# Fitting a Nanobody to a DUF1851 Domain Protein

A tryptophan on a helix marks this site on the target, a DUF1851 domain-containing protein, with strands and loops alongside. Every structure and binding outcome here is a prediction, with no affinity measurement behind it.

Target: MAWNGATVDTTAWIEHRRGLDGELLGWMRPEGDAFVVIDLLGRERTEALDWLAAEEFLEELGIGYLADKYELKLETGQWQPVRIIEVSTAVISLKQEDCGDMTAPSVYYRASFPMDERELRPAA

Starting nanobody: EVQLVESGGGLVQAGESLRLSCAASGSISDAILVGWYRQPPGKQREGVAAIYGADKTFYAESVKGRFAISKANAKNTVYLQMNSLRPEDTAVYYCKVYKEGKSYWGQGTQVTVSS

Here is the predicted structure of the unmutated complex.
């Protein structure tokens, strides 16, 4: 029996934080003498850039995309509206979108890091 | 834990040169990156120059050909030679060291270039 669990090796990823407040903006993954920008959902956002351009890209990108609306593919095959509530390189934590209904029960999900658009996608 | 102290800033006329130094309290020979950043008045901090690994250098386009970054590992010191200074180079200059997964910053040194 073989367990085939894959995890992304992030040990070579170089953090970039906003200088004013220390907020993590993402990572730069080395490829030779250049760097691919990785956002907080683990998405590759650029081709390989030089160090300073990669840092500038992360500063301009910010983290506002974490507050966007997303959809999670359920085992039924249906796409469930969700919001991101926490991210780490281990997991993306989600909450079912309640559309302002304060009486709806809280339902939580976990999705893979990096984000896989077959599992978790931005909502139209 | 690494502490960084910048020095060498001051008031100069356009066209003149300055040399900034950044003294580190610990070894910089194993730093993934050492670099210089600057914050112009009323603007966000921006990258100026960096050394990645042993000797790969990067420069902001606005300083290429005028500024040169270097380091002396034996002295735990990073340098920025700034030639042909312009009024738009006026900023607080910060040293950065990225080592063991952490960024370390100095307190900054003021450079003012008058026309």
């Amino acid at each position: 029996m073989a367990w085939n669990g894959a995890t992304v090796d992030t040990t070579a990823w170089i953090e970039h934080r906003r200088g004013l407040d220390g907020e993590l903006l993402g990572w730069m993954r080395p490829e030779g003498d250049a760097f691919v920008v990785i956002d907080l959902l683990g998405r590759e956002r650029t081709e390989a850039l030089d160090w300073l351009a990669a840092e500038e890209f992360l500063e301009e990108l910010g983290i506002g995309y974490l507050a966007d609306k997303y959809e999670l593919k359920l085992e039924t095959g249906q796409w469930q509206p969700v919001r991101i509530i926490e991210v780490s390189t281990a997991v993306i934590s989600l909450k079912q979108e309640d559309c302002g209904d304060m009486t709806a029960p809280s339902v939580y999900y976990r999705a893979s890091f990096p984000m896989d658009e077959r599992e978790l996608r931005p909502a139209a | 834990e690494v502490q960084l102290v910048e020095s060498g800033g001051g008031l100069v006329q356009a066209g003149e040169s300055l040399r900034l130094s950044c003294a580190a309290s610990g070894s910089i020979s194993d730093a993934i990156l050492v670099g210089w950043y600057r914050q112009p008045p009323g603007k966000q901090r921006e990258g100026v120059a960096a050394i990645y690994g042993a000797d790969k250098t990067f420069y902001a386009e606005s300083v290429k050909g005028r500024f040169a970054i270097s380091k002396a590992n034996a002295k735990n010191t990073v340098y920025l030679q700034m030639n042909s200074l312009r009024p738009e180079d006026t900023a607080v200059y910060y040293c950065k060291v990225y080592k063991e997964g952490k960024s370390y910053w100095g307190q900054g040194t003021q450079v003012t270039v008058s026309s």

Numbering is sequential, without an antibody scheme. Edited residues always belong to the binder. Each candidate is built on and compared with the current lead, initially the starting nanobody.

## The helix and its neighbours

Problem: In CDR3, K96 forms a salt bridge with target E55. Which direction does predicted affinity move with K96R?

Solution: Downward. The pose shifts and R96 hydrogen-bonds to the backbone of target E15. Arginine keeps the charge, but losing the bridge probably costs binding.

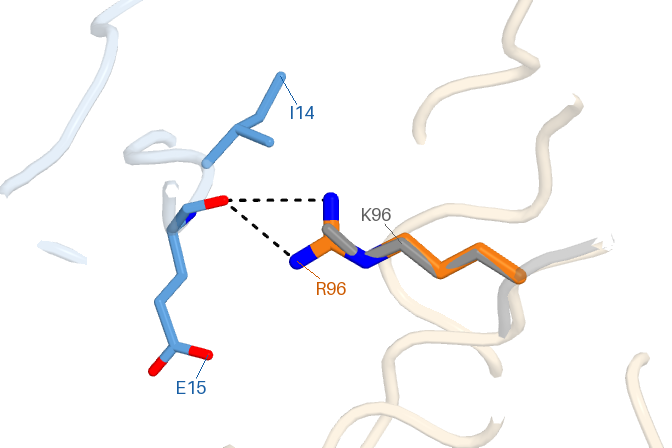
K96R near target I14 and E15, with the old side chain gray, the new one orange and target residues blue. In every panel, a dashed line is a polar contact in that particular model; only those that persist from model to model count as bonds in the text.

Problem: In CDR2, Y52 lies against target F35 and W51. Up, down, or flat: predicted binding after Y52M?

Solution: Down, sharply. M52 meets target P30 instead, the pose shifts, and binder L33 leaves target W51. The rearrangement may matter more than the missing ring.

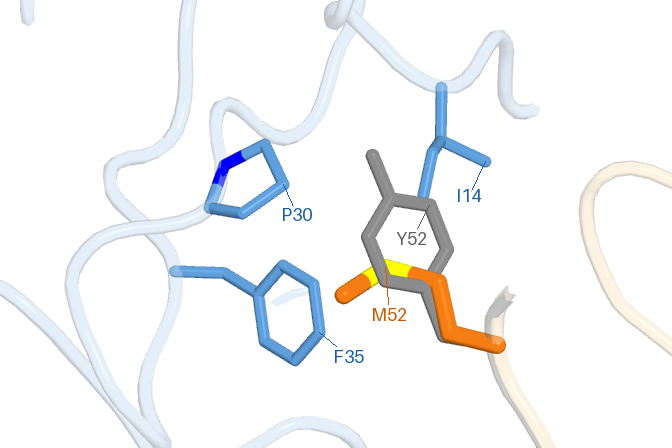
Y52M near target I14, P30 and F35.

Problem: L33 in CDR1 touches target W51, Y52 target F35 and W51, K56 target D33, and Y98 target I14 and E15. Is L33G+Y52W+K56Y+Y98F predicted to be the better binder?

Solution: No, far worse. No reliable pose emerges, so contacts cannot single out a cause.

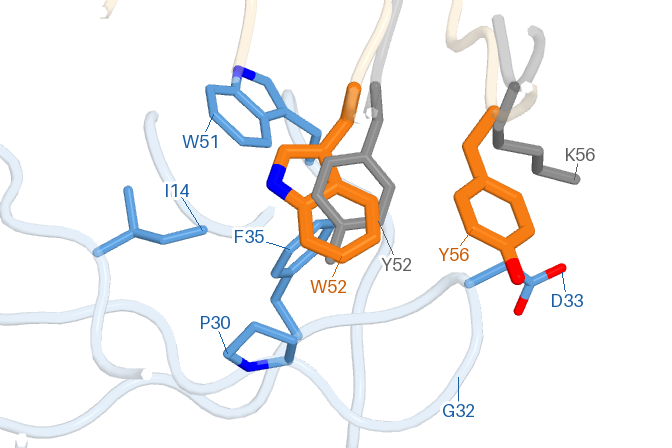
Y52W and K56Y near target D33, F35 and W51.

Problem: K56 touches target D33, F58 target F35, D50, W51 and L52, and Y98 target I14 and E15. E100 has no steady partner. State how K56S+F58H+Y98N+E100P alters the predicted interaction.

Solution: It is enhanced, and this candidate becomes the current lead. S56 hydrogen-bonds to target D33, H58 grazes D33 and W51, N98 keeps I14, and P100 reaches T11. In the shifted pose, binder I32 and L33 meet target A12 and I14, respectively. Smaller side chains may permit this seating, though no edit is isolated.

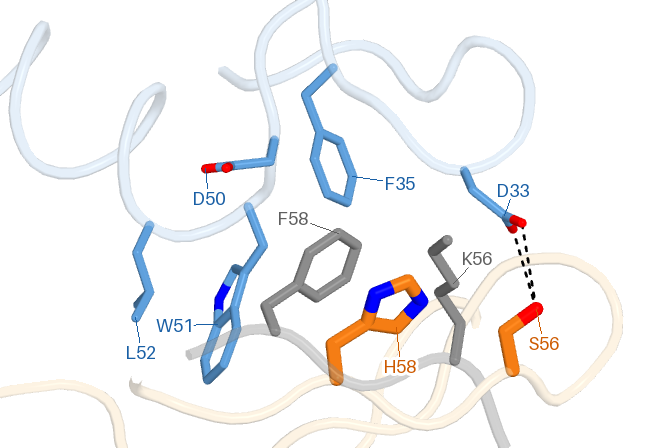
F58H and K56S near target D33, F35 and W51.

## CDR1 and the strand

Problem: L33 and N98 touch target I14, Y52 contacts target D33, F35 and W51, and S103 grazes target E15. Which way does predicted affinity move with L33T+Y52M+N98K+S103R?

Solution: Steeply downward, with no dependable pose. Y52M already fared badly alone, but any of these edits could contribute.

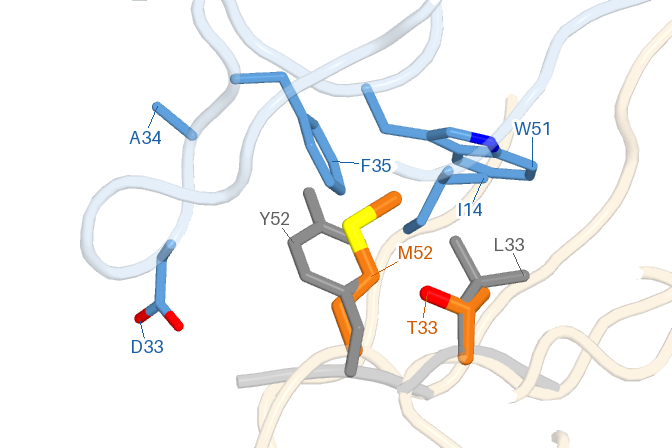
Y52M and L33T near target I14, F35 and W51.

Problem: L33 rests against target I14, and G101 makes a backbone-to-backbone hydrogen bond with target T11. Up, down, or flat: predicted binding after L33V+G101Y?

Solution: Far down, and the placement is uncertain. Tyrosine may disturb a backbone shape that glycine allows, or valine may fall short of target I14.

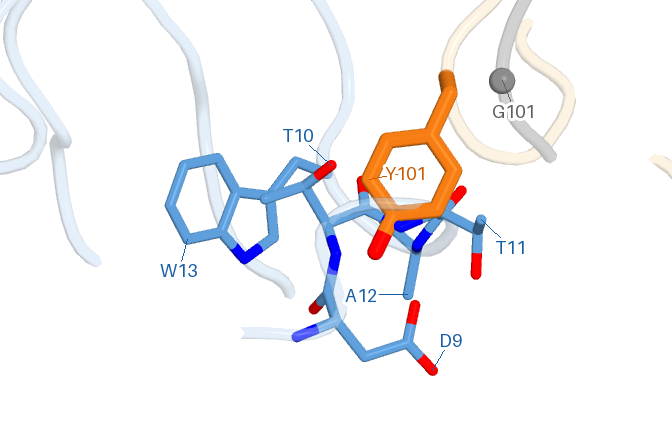
G101Y near target T10, T11 and A12.

Problem: I32 sits against target A12 and I14. Is I32L predicted to bind better?

Solution: Yes, and it becomes the current lead. L32 keeps the same partners, while binder Y52 trades target D33 for I14 and P30, and binder H58 gains target F35. Leucine branches farther from the backbone, which may let its neighbours settle against these nonpolar groups.

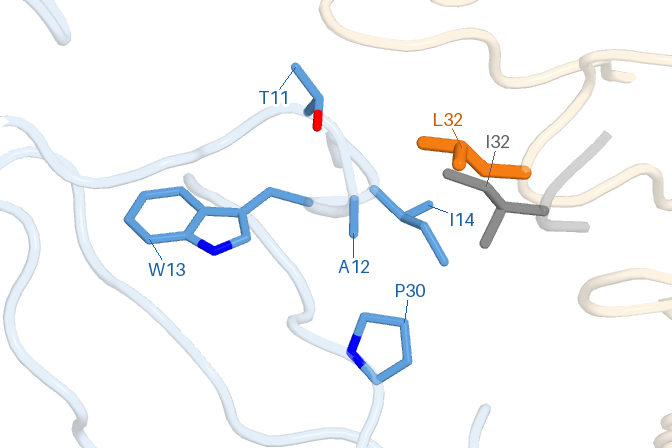
I32L near target A12, I14 and P30.

Problem: L32 touches target A12 and I14, and Y52 target I14, P30 and F35. P100 skims target T11, and S103 hydrogen-bonds to target E15. State how L32W+Y52W+P100I+S103T alters the predicted interaction.

Solution: It is greatly diminished, and no trustworthy pose remains. Crowding by the tryptophans is plausible but unproven.

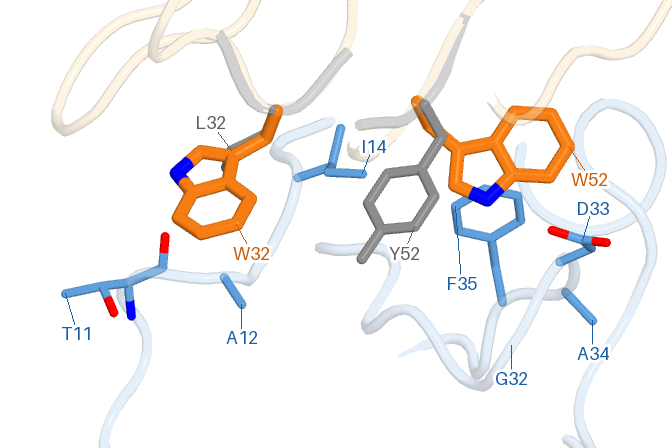
L32W and Y52W near target A12, I14 and F35.

## CDR2 and the surrounding loops

Problem: H58 lies against target D33, F35 and W51. Where does predicted affinity go with H58Y?

Solution: Nowhere much, so the current lead stays. Y58 keeps those partners and hydrogen-bonds to the backbone of target D33. Either ring seems to serve.

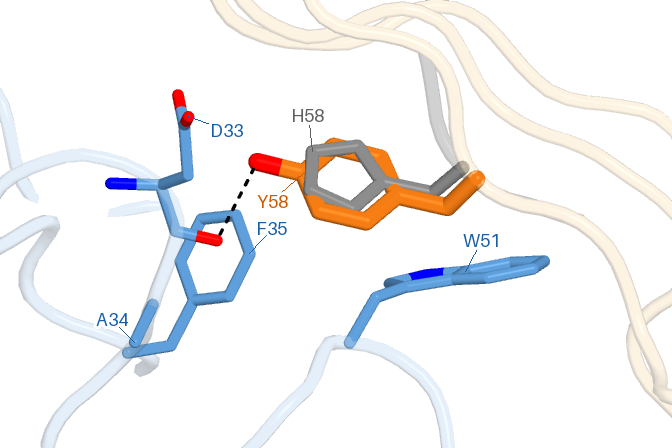
H58Y near target D33, F35 and W51.

Problem: L32 touches target A12 and I14, H58 target D33, F35 and W51, and N98 target I14 and E15. K96 pairs with target E55. Up, down, or flat: predicted binding after L32S+H58S+K96Y+N98V?

Solution: Well down. Both serines and Y96 make only faint contact, and V98 leans on target E15. The salt bridge disappears, as do hydrogen bonds from binder positions 56, 98 and 103. These losses probably add up.

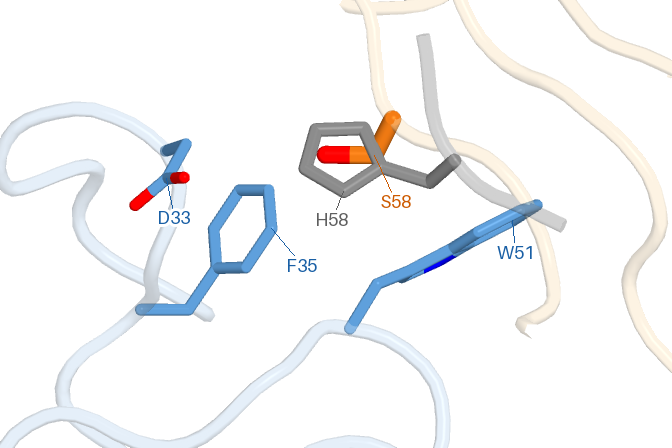
H58S near target D33, F35 and W51.

Problem: L32 nestles against target A12 and I14. Is L32F predicted to be the better binder?

Solution: No, much worse, with no credible pose. Phenylalanine is also nonpolar, so its bulk or rigid shape is the likely trouble.

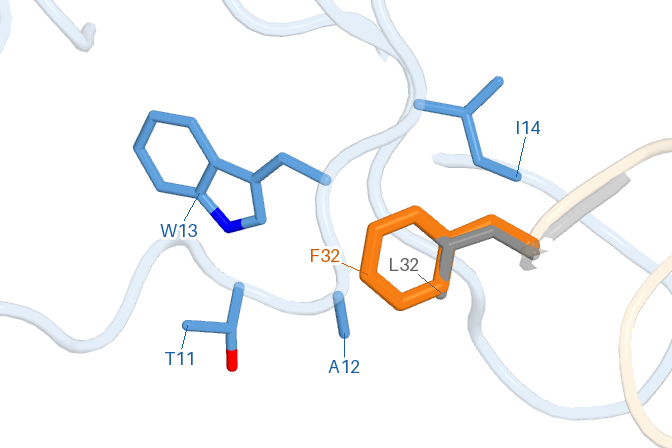
L32F near target A12, W13 and I14.

Problem: L32 touches target A12 and I14, A50 target W51, Y52 target I14, P30 and F35, and S103 target E15. State how L32S+A50K+Y52P+S103Q alters the predicted interaction.

Solution: It is severely diminished, and the binder cannot be placed reliably. Lysine might crowd target W51 and proline might distort CDR2, but the causes cannot be separated.

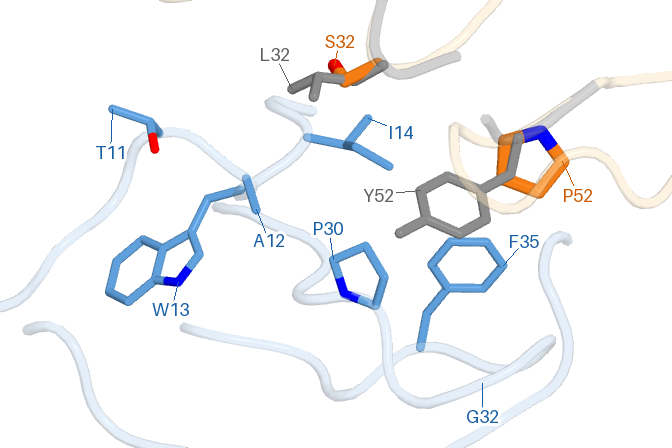
L32S and Y52P near target A12, I14 and F35.

Problem: A50 touches target W51, and S103 hydrogen-bonds to target E15. Which direction does predicted affinity take with A50G+S103D?

Solution: Sharply downward. G50 and D103 only brush those partners, and binder N98 loses its bond to the backbone of target E15. Aspartate may repel that glutamate, while glycine removes a methyl group from beside the tryptophan.

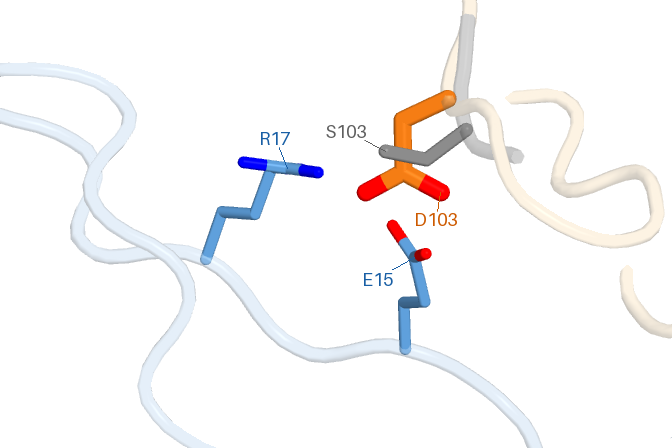
S103D near target E15 and R17.

Problem: L33 contacts target I14, and A50 target W51. Up, down, or flat: predicted binding after L33I+A50V?

Solution: Down, by a lot. Both new side chains meet target W51, and V50 also reaches target L52. The pose shifts, separating binder L32 from target A12 and binder Y52 from target I14. The branched pair may pull the binder off the strand.

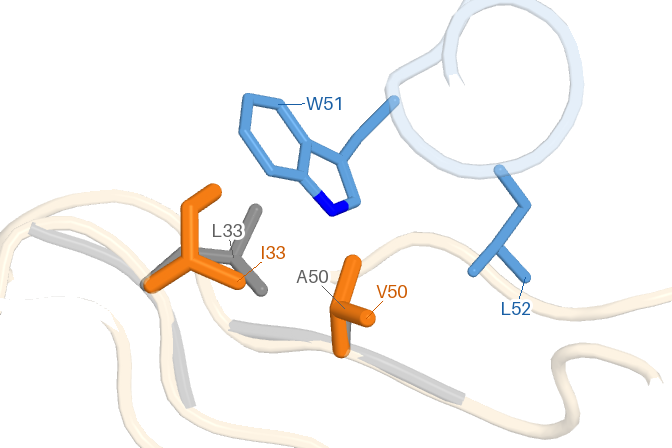
L33I and A50V near target W51 and L52.

## Around target I14, D33 and F35

Problem: Y52 touches target I14, P30 and F35, while K102 skims target E15. Is Y52A+K102A predicted to bind better?

Solution: Yes, and it becomes the current lead. A52 keeps only target F35, A102 still skims E15, and binder S103 loses some contact with E15. The contacts do not explain the gain, and neither edit is tested alone.

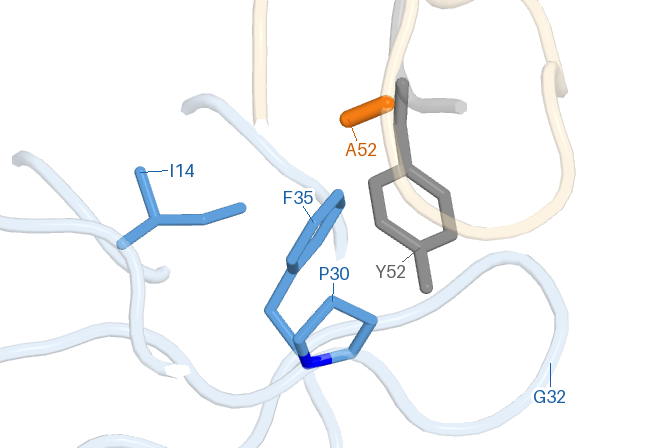
Y52A near target I14, P30 and F35.

Problem: L32 touches target A12 and I14, and L33 also touches I14. State how L32W+L33M alters the predicted interaction.

Solution: It is strongly diminished. The pose shifts, putting W32 against target I14 and E15 and M33 against W51. Binder S103 loses its hydrogen bond to target E15. As with L32F, a ring at position 32 may fit poorly.

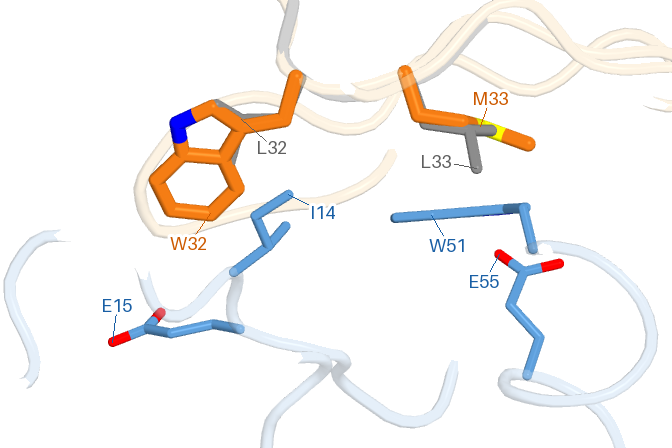
L32W and L33M near target I14, E15 and W51.

Problem: S56 lightly contacts target G32 and D33. Which way does predicted affinity move with S56T?

Solution: It stays about level, and the current lead is kept. T56 settles against target D33 as binder H58 loses that contact, perhaps an even trade.

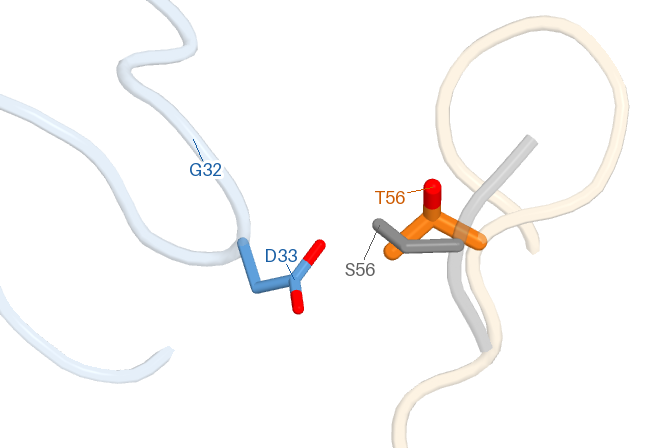
S56T near target G32 and D33.

Problem: L33 rests against target I14. Up, down, or flat: predicted binding after L33M?

Solution: Flat, so the current lead stands. M33 keeps target I14 and reaches M28. Flexible methionine seems tolerated, which suggests that tryptophan drove the loss in L32W+L33M.

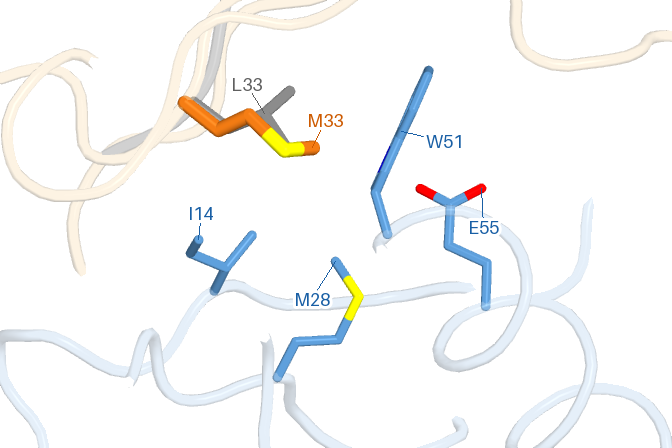
L33M near target I14, M28 and W51.

## The whole interface

The best design carries I32L+Y52A+K56S+F58H+Y98N+E100P+K102A. It is predicted to bind far better than the start, with a confidently modelled interface.

Final nanobody: EVQLVESGGGLVQAGESLRLSCAASGSISDALLVGWYRQPPGKQREGVAAIAGADSTHYAESVKGRFAISKANAKNTVYLQMNSLRPEDTAVYYCKVNKPGASYWGQGTQVTVSS

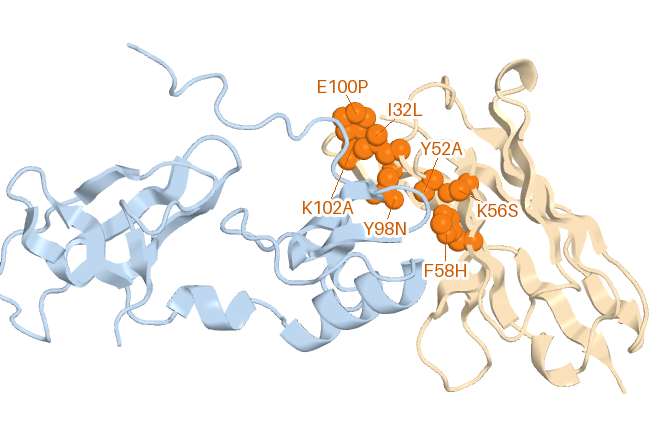
The final complex, with the target pale blue, the binder pale orange and changed side chains as orange spheres.

The predictions favor nonpolar, non-aromatic side chains against the target's A12 and I14: leucine at binder position 32, and leucine or methionine at 33. Around target W51 and F35, they favor alanine at binder positions 50 and 52 and histidine or tyrosine at 58, although the alanines are never isolated.

Polar contacts complete the site. Binder N98 and S103 hydrogen-bond to target E15, and framework Y37 lies against target W51 while bonding to E55. Serine or threonine suits binder position 56. Lysine is preferred to arginine at 96, though its salt bridge is not among the final model's main contacts.

The predictions argue against rings at binder position 32 and methionine at 52. Less certainly, because the edits come in groups, they discourage changing A50 or G101 and placing an acid opposite target E15.